The starting design is a nanobody (VHH) against a putative addiction module antidote protein from Moraxella, of which the sequence here may be a single domain.

Target: MKTPTEFNVFDYFDTDDEILDYLNDCYNDADERLFVSAIGHLMKKKGVAEVSRLTGLNRESLYKTINGTTSPSWDTMMRILKALDIGFTIKFNQHDACHAYNA

Starting nanobody: QVQLVESGGGLVQPGRSLRLSCAASGYISSSSPMAWYRQAPGKQRELVASIIREGLLIYADSVKGRFTISRDNGKNTVYLQMNSLKPEDTAVYYCNVALLNYWGQGTQVTVSS

Co-folded model of the target and the binder:
């Protein structure tokens, strides 16, 4: 059981699928800050120095994202996601039988 | 901003029970882990228990089997049931929402004869 000073939610997932399921839950949450914070924790687990090297962003900028101090630009977020080997598949939400583009 | 308010602390004799509550002033996502930490005088703050997500509960070895964390998402509240309390459990107990890093002010628990 982890008892030290710093909690990271990703220390408690055993598989990539669990990580991805959690990230999707955060992404779909009404609070858009949740996904950014989760990405920050994942970045910390991979290593902020390595993400800095891969993205070209300095550590101070990355720590602002981790700590929720600033909302990162889309460019910044996409660089971080690429460094974490995370991609998107775009799809319509399926809440109704009809999509707007099928009228 | 969400505020967290702990309650339920106090002075109790060894072997007794207390139930801590932590009420959030607003929405907390069910995907955001909620946790209890404690800090005894002169010691570093340590994780006591966390609900990472539904079905995934974490306990410090020192409290396993005695403490139970639970969460009521409808009331934005997390609880810590503390049974078989020992003097070693004496500390200020803090509620935490992990991803957005919200902390309560803490509630004192003292276990003493």
């Amino acid at each position: 059981m982890k008892t030290p000073t710093e909690f990271n939610v990703f220390d408690y997932f055993d598989t990539d699928d669990e990580i991805l399921d959690y990230l999707n839950d955060c992404y779909n949450d009404a609070d858009e800050r949740l996904f950014v914070s989760a990405i920050g924790h994942l970045m910390k687990k991979k290593g902020v120095a390595e993400v800095s090297r891969l993205t070209g962003l300095n550590r101070e900028s990355l720590y602002k994202t981790i700590n929720g101090t600033t909302s990162p630009s889309w460019d910044t977020m996409m660089r971080i996601l690429k460094a974490l080997d995370i991609g998107f598949t775009i799809k319509f939400n399926q809440h109704d039988a009809c999509h707007a583009y099928n009228a | 901003q969400v505020q967290l308010v702990e309650s339920g602390g106090g002075l109790v004799q060894p072997g007794r029970s207390l139930r801590l509550s932590c009420a959030a002033s607003g929405y907390i996502s069910s995907s955001s882990p909620m946790a209890w930490y404690r800090q005894a005088p002169g010691k570093q703050r340590e994780l006591v228990a966390s609900i990472i997500r539904e079905g995934l509960l974490i306990y410090a070895d020192s409290v396993k089997g005695r403490f139970t964390i639970s969460r009521d998402n409808g009331k934005n509240t997390v609880y810590l049931q503390m049974n078989s309390l020992k003097p070693e459990d004496t500390a200020v107990y803090y509620c935490n929402v992990a991803l957005l890093n919200y902390w309560g002010q803490g509630t004192q628990v003292t276990v003493s004869s």

Residues are numbered sequentially along each chain, not by an antibody scheme. All structures and effects on binding are computed rather than measured.

The nanobody meets a largely helical surface with all three of its binding loops. In CDR1, Tyr27 and Ser29 hydrogen-bond to target Asp29, and Pro33 rests on target Phe7 and Val9. In CDR2, Ile52, Leu56 and Ile58 cover the target's aromatic Phe7, Tyr12 and Phe13, while Arg53 forms a salt bridge with target Asp25. CDR3 sets Leu99 among target Tyr22, Leu34, Ala38 and His41, with Leu100 and Tyr102 beside target Arg33.

## Round 1: L99P

With L99P in CDR3, predicted binding is weaker. Proline keeps the backbone hydrogen bond to target Ser37 and still touches Leu34 and Ala38, but it no longer reaches Tyr22 or His41. Its compact ring probably fills the site less well. Binder Arg53 also loses its salt bridge.

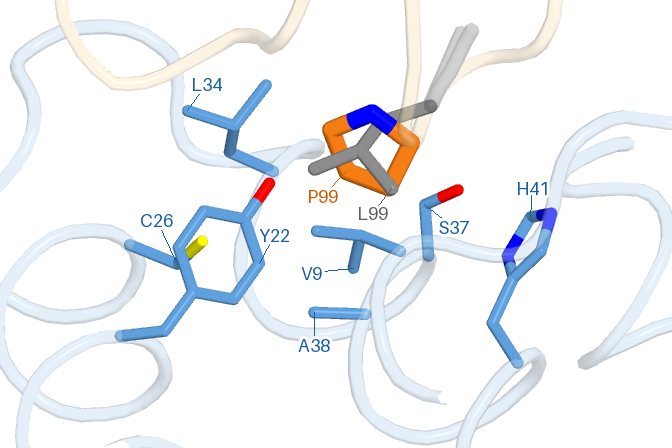
L99P, with the old side chain in gray, the new one in orange and target residues, including Tyr22, Leu34 and His41, in blue. Each close-up shows one of several predicted models, with close polar atoms joined by dashes; a bond that most other predictions lack is treated as absent in the text.

## Round 2: A98S

The neighboring mutation A98S leaves the prediction essentially unchanged. Serine lies against target Phe7 as alanine does, and its hydroxyl appears to add nothing. Ala98 stays.

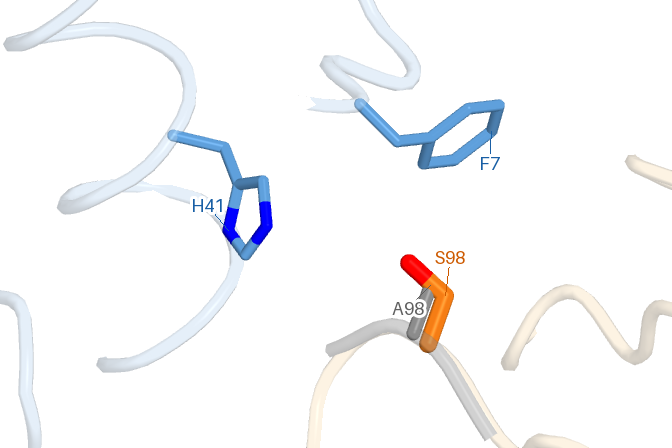
A98S beside target Phe7 and His41.

## Round 3: L99S

L99S ranks worse than the starting design. The backbone bond to target Ser37 survives, but all of leucine's side-chain packing disappears, and binder Tyr27 loses its bond to target Asp29. A small polar residue likely leaves this mostly nonpolar pocket underfilled.

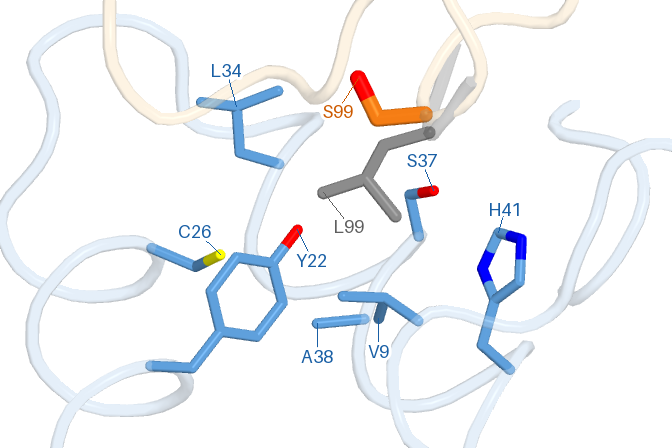
L99S among target Tyr22, Leu34, Ser37, Ala38 and His41.

## Round 4: S31D

In CDR1, S31D comes out about level with the start and is not kept. Aspartate retains the backbone hydrogen bond to target Tyr22 and adds contact with target Asp25 and Asp29, which share its negative charge. Repulsion and the loss of binder Tyr27's hydrogen bond may cancel the extra packing.

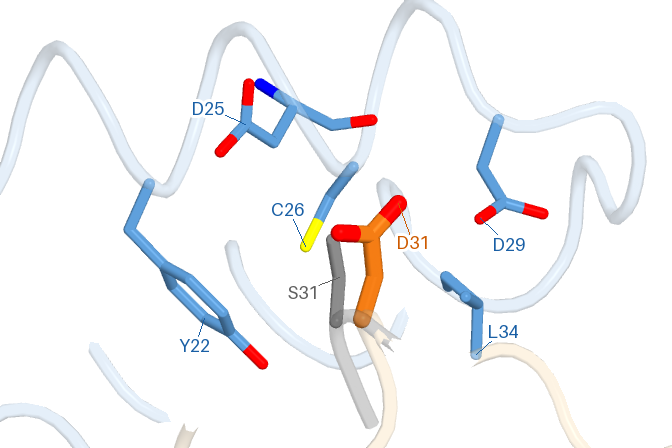
S31D near target Tyr22, Asp25 and Asp29.

## Round 5: L100E

L100E in CDR3 is computed to be neutral, so leucine remains. The side chain trades contact with target Arg33 for contact with Leu34 and brings its charge close to target Asp31. The position seems tolerant, although an acid brings no advantage.

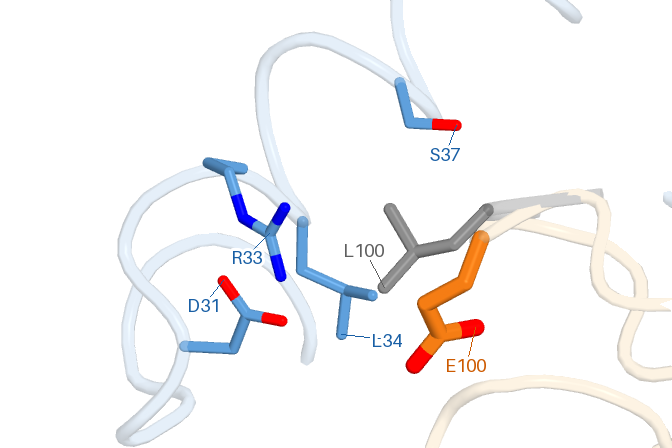
L100E with target Asp31, Arg33 and Leu34.

## Round 6: L99Y

L99Y is expected to hurt. Tyrosine reaches target Val9 and hydrogen-bonds to Tyr22, but gives up Leu34. Binder Pro33 and Ala98 lose contact with target Phe7, while binder Leu47 and Ser50 gain it. The larger ring may shift the surrounding interface at a cost that its new bond cannot repay.

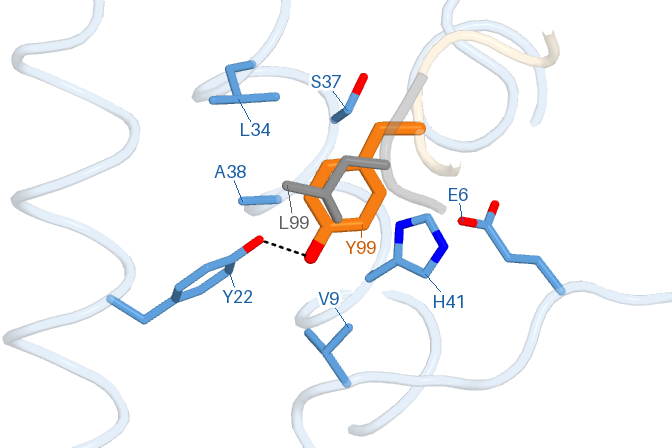
L99Y among target Val9, Tyr22, Leu34 and His41.

## Round 7: I58Y

The CDR2 mutation I58Y comes out ahead in the prediction and gives the best design so far. Both side chains lie against target Tyr12, and an aromatic ring may offer it a broader surface, though the contacts alone do not explain the gain. Elsewhere, binder Arg53 picks up contact with target Tyr22 as binder Leu99 loses it.

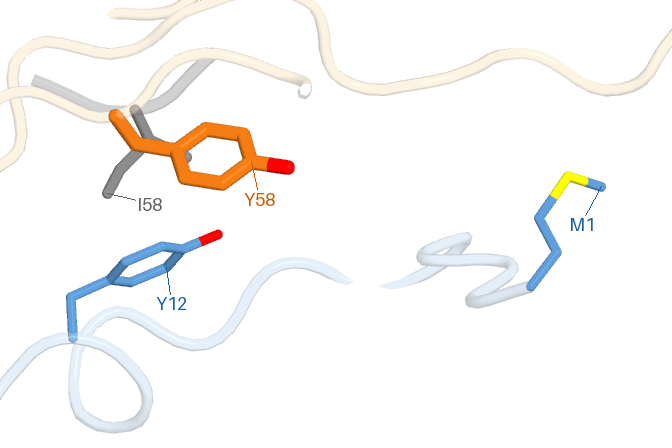
I58Y beside target Met1 and Tyr12.

## Round 8: Y27N and L100I

Added to the Tyr58 design, Y27N and L100I together rank worse. Asn27 has no stable partner, whereas tyrosine bonds to target Asp29 and touches Asp31. Ile100 only grazes target Arg33 and Leu34, against which leucine sits. Both replacements seem to lack reach, and either could account for the decline.

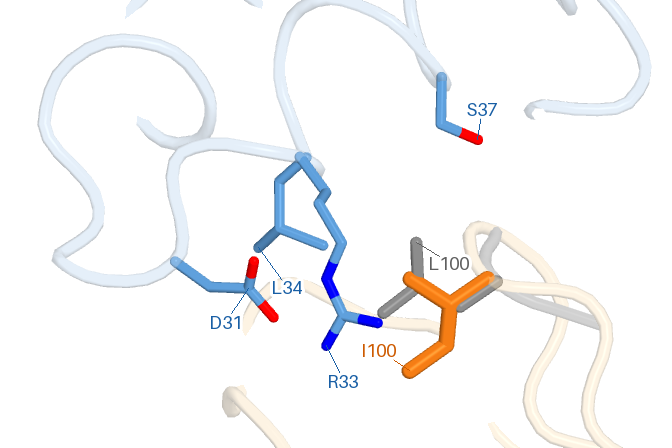
L100I near target Arg33, Leu34 and Ser37.

## Round 9: S32N

Predicted binding is stronger with S32N in CDR1, which is carried forward alongside Tyr58. Serine scarcely reaches target Tyr22 and Leu34, while the longer asparagine settles against Leu34, plausibly closing a gap. CDR3 adjusts too: Leu99 and Leu100 both pack against target Ser37, and the backbone bond to that residue passes from Leu99 to Leu100.

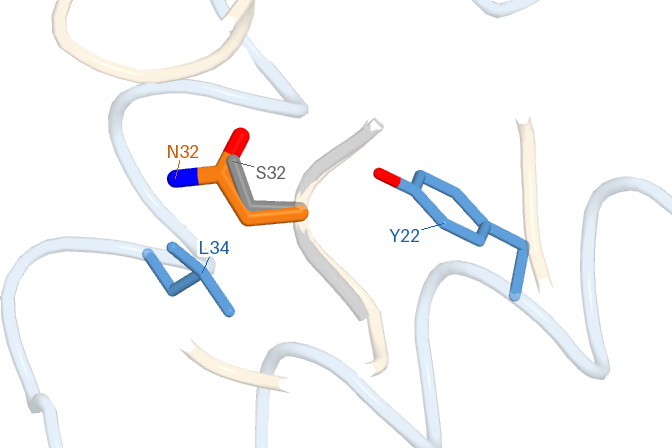
S32N with target Tyr22 and Leu34.

## Round 10: Y58T and L100F

The pair Y58T and L100F is computed to be favorable, and both join Asn32 in the best design so far. Thr58 maintains contact with target Tyr12. Phe100 lacks leucine's backbone bond to target Ser37 but spreads over Asp31 and Leu34 as well as Arg33 and Ser37. The nanobody framework also gains contacts, with Tyr37 and Arg45 against target Pro4 and Glu46 against target Met1. The ring's wider coverage is a plausible cause, but neither mutation is tested alone.

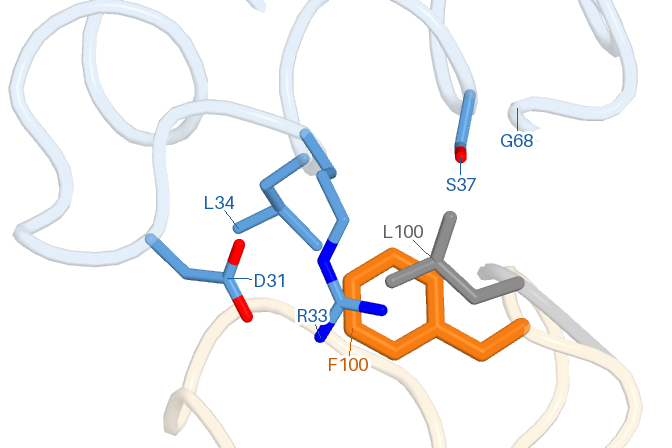
L100F with target Asp31, Arg33, Leu34 and Ser37.

## Round 11: T58S and Y102V

Combining T58S with Y102V puts the design behind in the prediction. Ser58 still touches target Tyr12, but valine cannot replace the hydrogen bond from Tyr102 to target Arg33. Framework Glu46 and Leu47 also release target Met1 and Lys2. The missing bond may matter, although the effects of the two mutations cannot be separated.

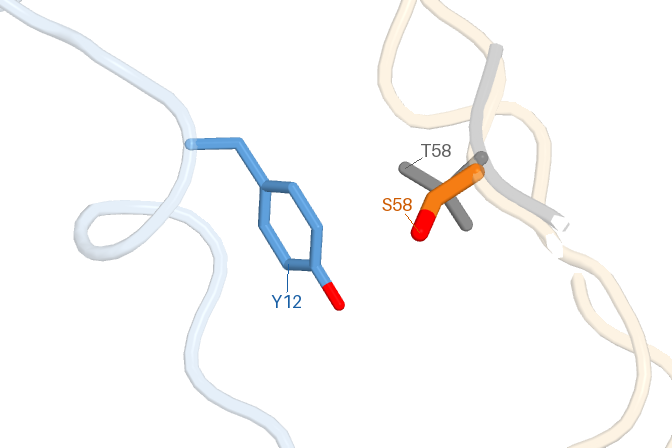
T58S beside target Tyr12.

## Round 12: Y27H and L56I

Y27H with L56I is computed to be unfavorable. His27 loses tyrosine's hydrogen bond and packing with target Asp29, and Ile56 keeps target Phe13 but drops Tyr12. The framework again lets go of target Met1 and Lys2. Any of these losses could contribute.

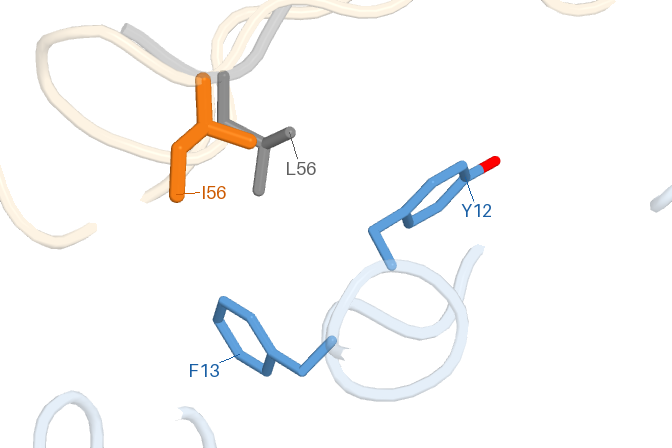
L56I beside target Tyr12 and Phe13.

## Round 13: S31W and F100W

With S31W and F100W, predicted binding is much weaker. Trp31 adds packing against target Tyr22, Asp25 and Asp29, and Trp100 touches the same residues as phenylalanine. However, binder Tyr27 loses its bond to target Asp29, and binder Leu47 its backbone bond to target Lys2. One or both bulky rings may push the nanobody out of position.

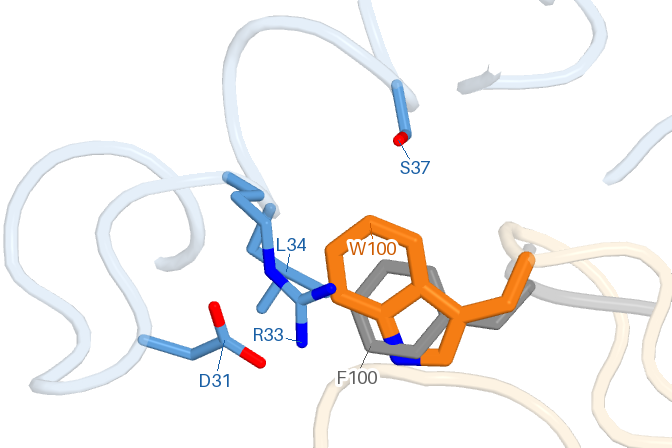
F100W with target Asp31, Arg33, Leu34 and Ser37.

## Round 14: S50M and L99R

The combination of S50M and L99R ranks far worse than the best design so far. Beforehand, Ser50 only brushes target Phe7, and Leu99 nestles against target Leu34, Ala38 and His41. The mutant cannot be placed reliably on the target, so its contacts are unknown. A long, charged arginine probably suits leucine's pocket poorly, but methionine may share the blame.

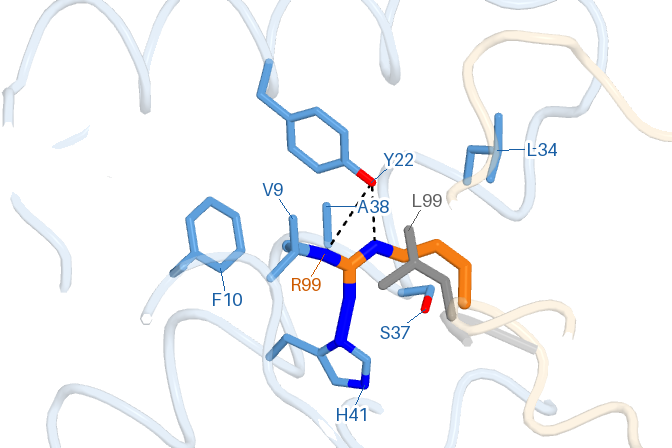
L99R with target Leu34, Ala38 and His41.

## Round 15: S31I

S31I comes out behind in the prediction. Isoleucine keeps the backbone bond to target Tyr22 and adds contact with Asp25, Cys26 and Leu34, yet binder Tyr27 loses its bond to target Asp29, and binder Tyr37 and Arg45 leave target Pro4. That bond disappears in every variant with a larger residue at position 31, suggesting that extra packing here comes at a neighbor's expense.

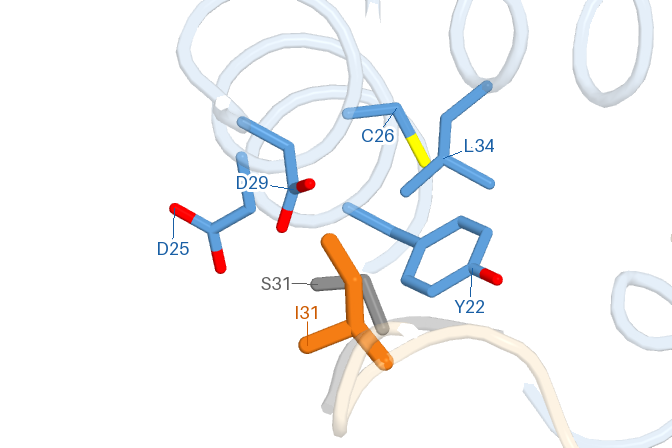
S31I near target Tyr22, Asp25, Cys26 and Leu34.

## Round 16: P33A and I52V

Together, P33A and I52V are expected to hurt considerably. Ala33 keeps target Phe7 but loses Val9, which Val52 picks up while retaining target Phe7, Tyr12 and Phe13. Framework contacts with the target's N-terminus also thin out. The local contacts hardly explain so large a drop, though smaller side chains may fit the aromatic patch less snugly, and removing proline may loosen CDR1.

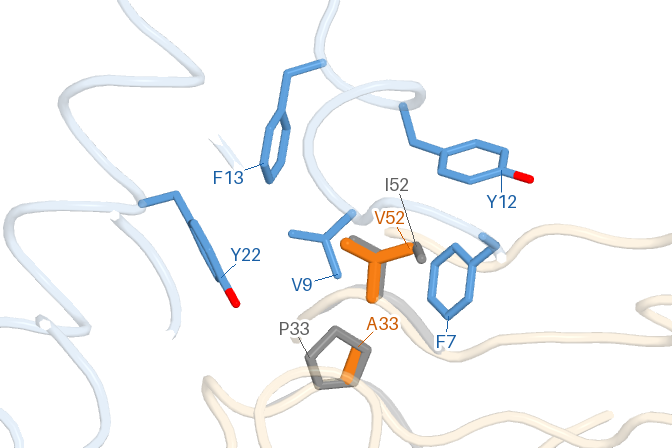
P33A and I52V with target Phe7, Val9, Tyr12 and Phe13.

## Round 17: L99D

L99D is computed to be strongly unfavorable. Aspartate hydrogen-bonds to target Ser37 and His41 and still touches Leu34, but loses leucine's packing against Ala38 and His41. Some framework contacts go as well. The new bonds probably cannot pay for stripping water from a carboxylate in this pocket.

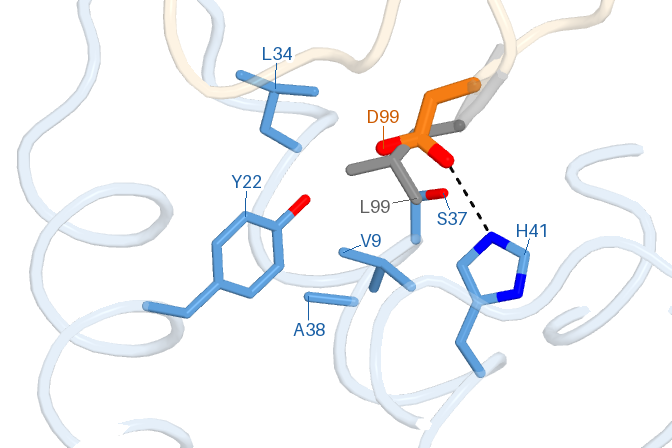
L99D among target Leu34, Ser37, Ala38 and His41.

## The resulting design and what the target favors

The best design overall comes from round 10. It differs from the start by S32N, I58T and L100F, ranks far better, and has a confidently predicted interface.

Final nanobody: QVQLVESGGGLVQPGRSLRLSCAASGYISSSNPMAWYRQAPGKQRELVASIIREGLLTYADSVKGRFTISRDNGKNTVYLQMNSLKPEDTAVYYCNVALFNYWGQGTQVTVSS

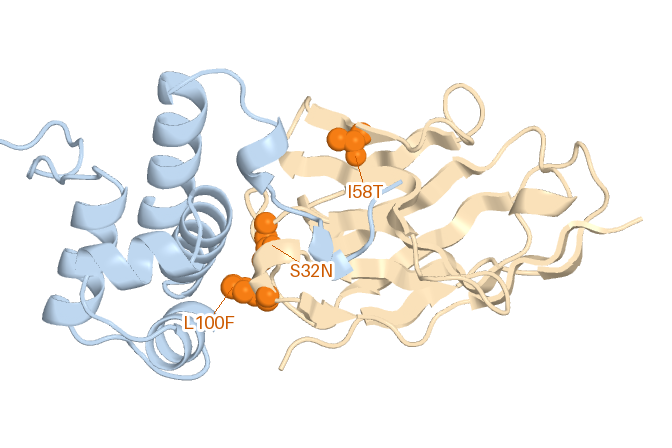
The final complex, with the target in pale blue, the nanobody in pale orange and its Asn32, Thr58 and Phe100 side chains as orange spheres.

The predictions favor a binder that fits two largely nonpolar areas closely. Against target Leu34, Ala38 and His41, binder Leu99 is preferred to every alternative tried, with Asn32 and Phe100 extending the coverage around target Leu34. Over target Phe7, Val9, Tyr12 and Phe13, the favored set is binder Pro33, Ile52 and Leu56, although the evidence comes from paired mutations. Binder position 58 keeps contact with target Tyr12 through varied side chains, and both tyrosine and threonine appear in improved designs.

Around these areas, the predictions favor tyrosines at binder positions 27 and 102, long enough to hydrogen-bond to target Asp29 and Arg33. The best design also keeps Arg53 paired with target Asp25 and lays its framework against the target's N-terminus. The changes to avoid are charge or a different size or shape at binder position 99, hydrophobic bulk at 31, and trimming 33 and 52 together. An added contact is expected to help only if it outweighs whatever it disturbs nearby.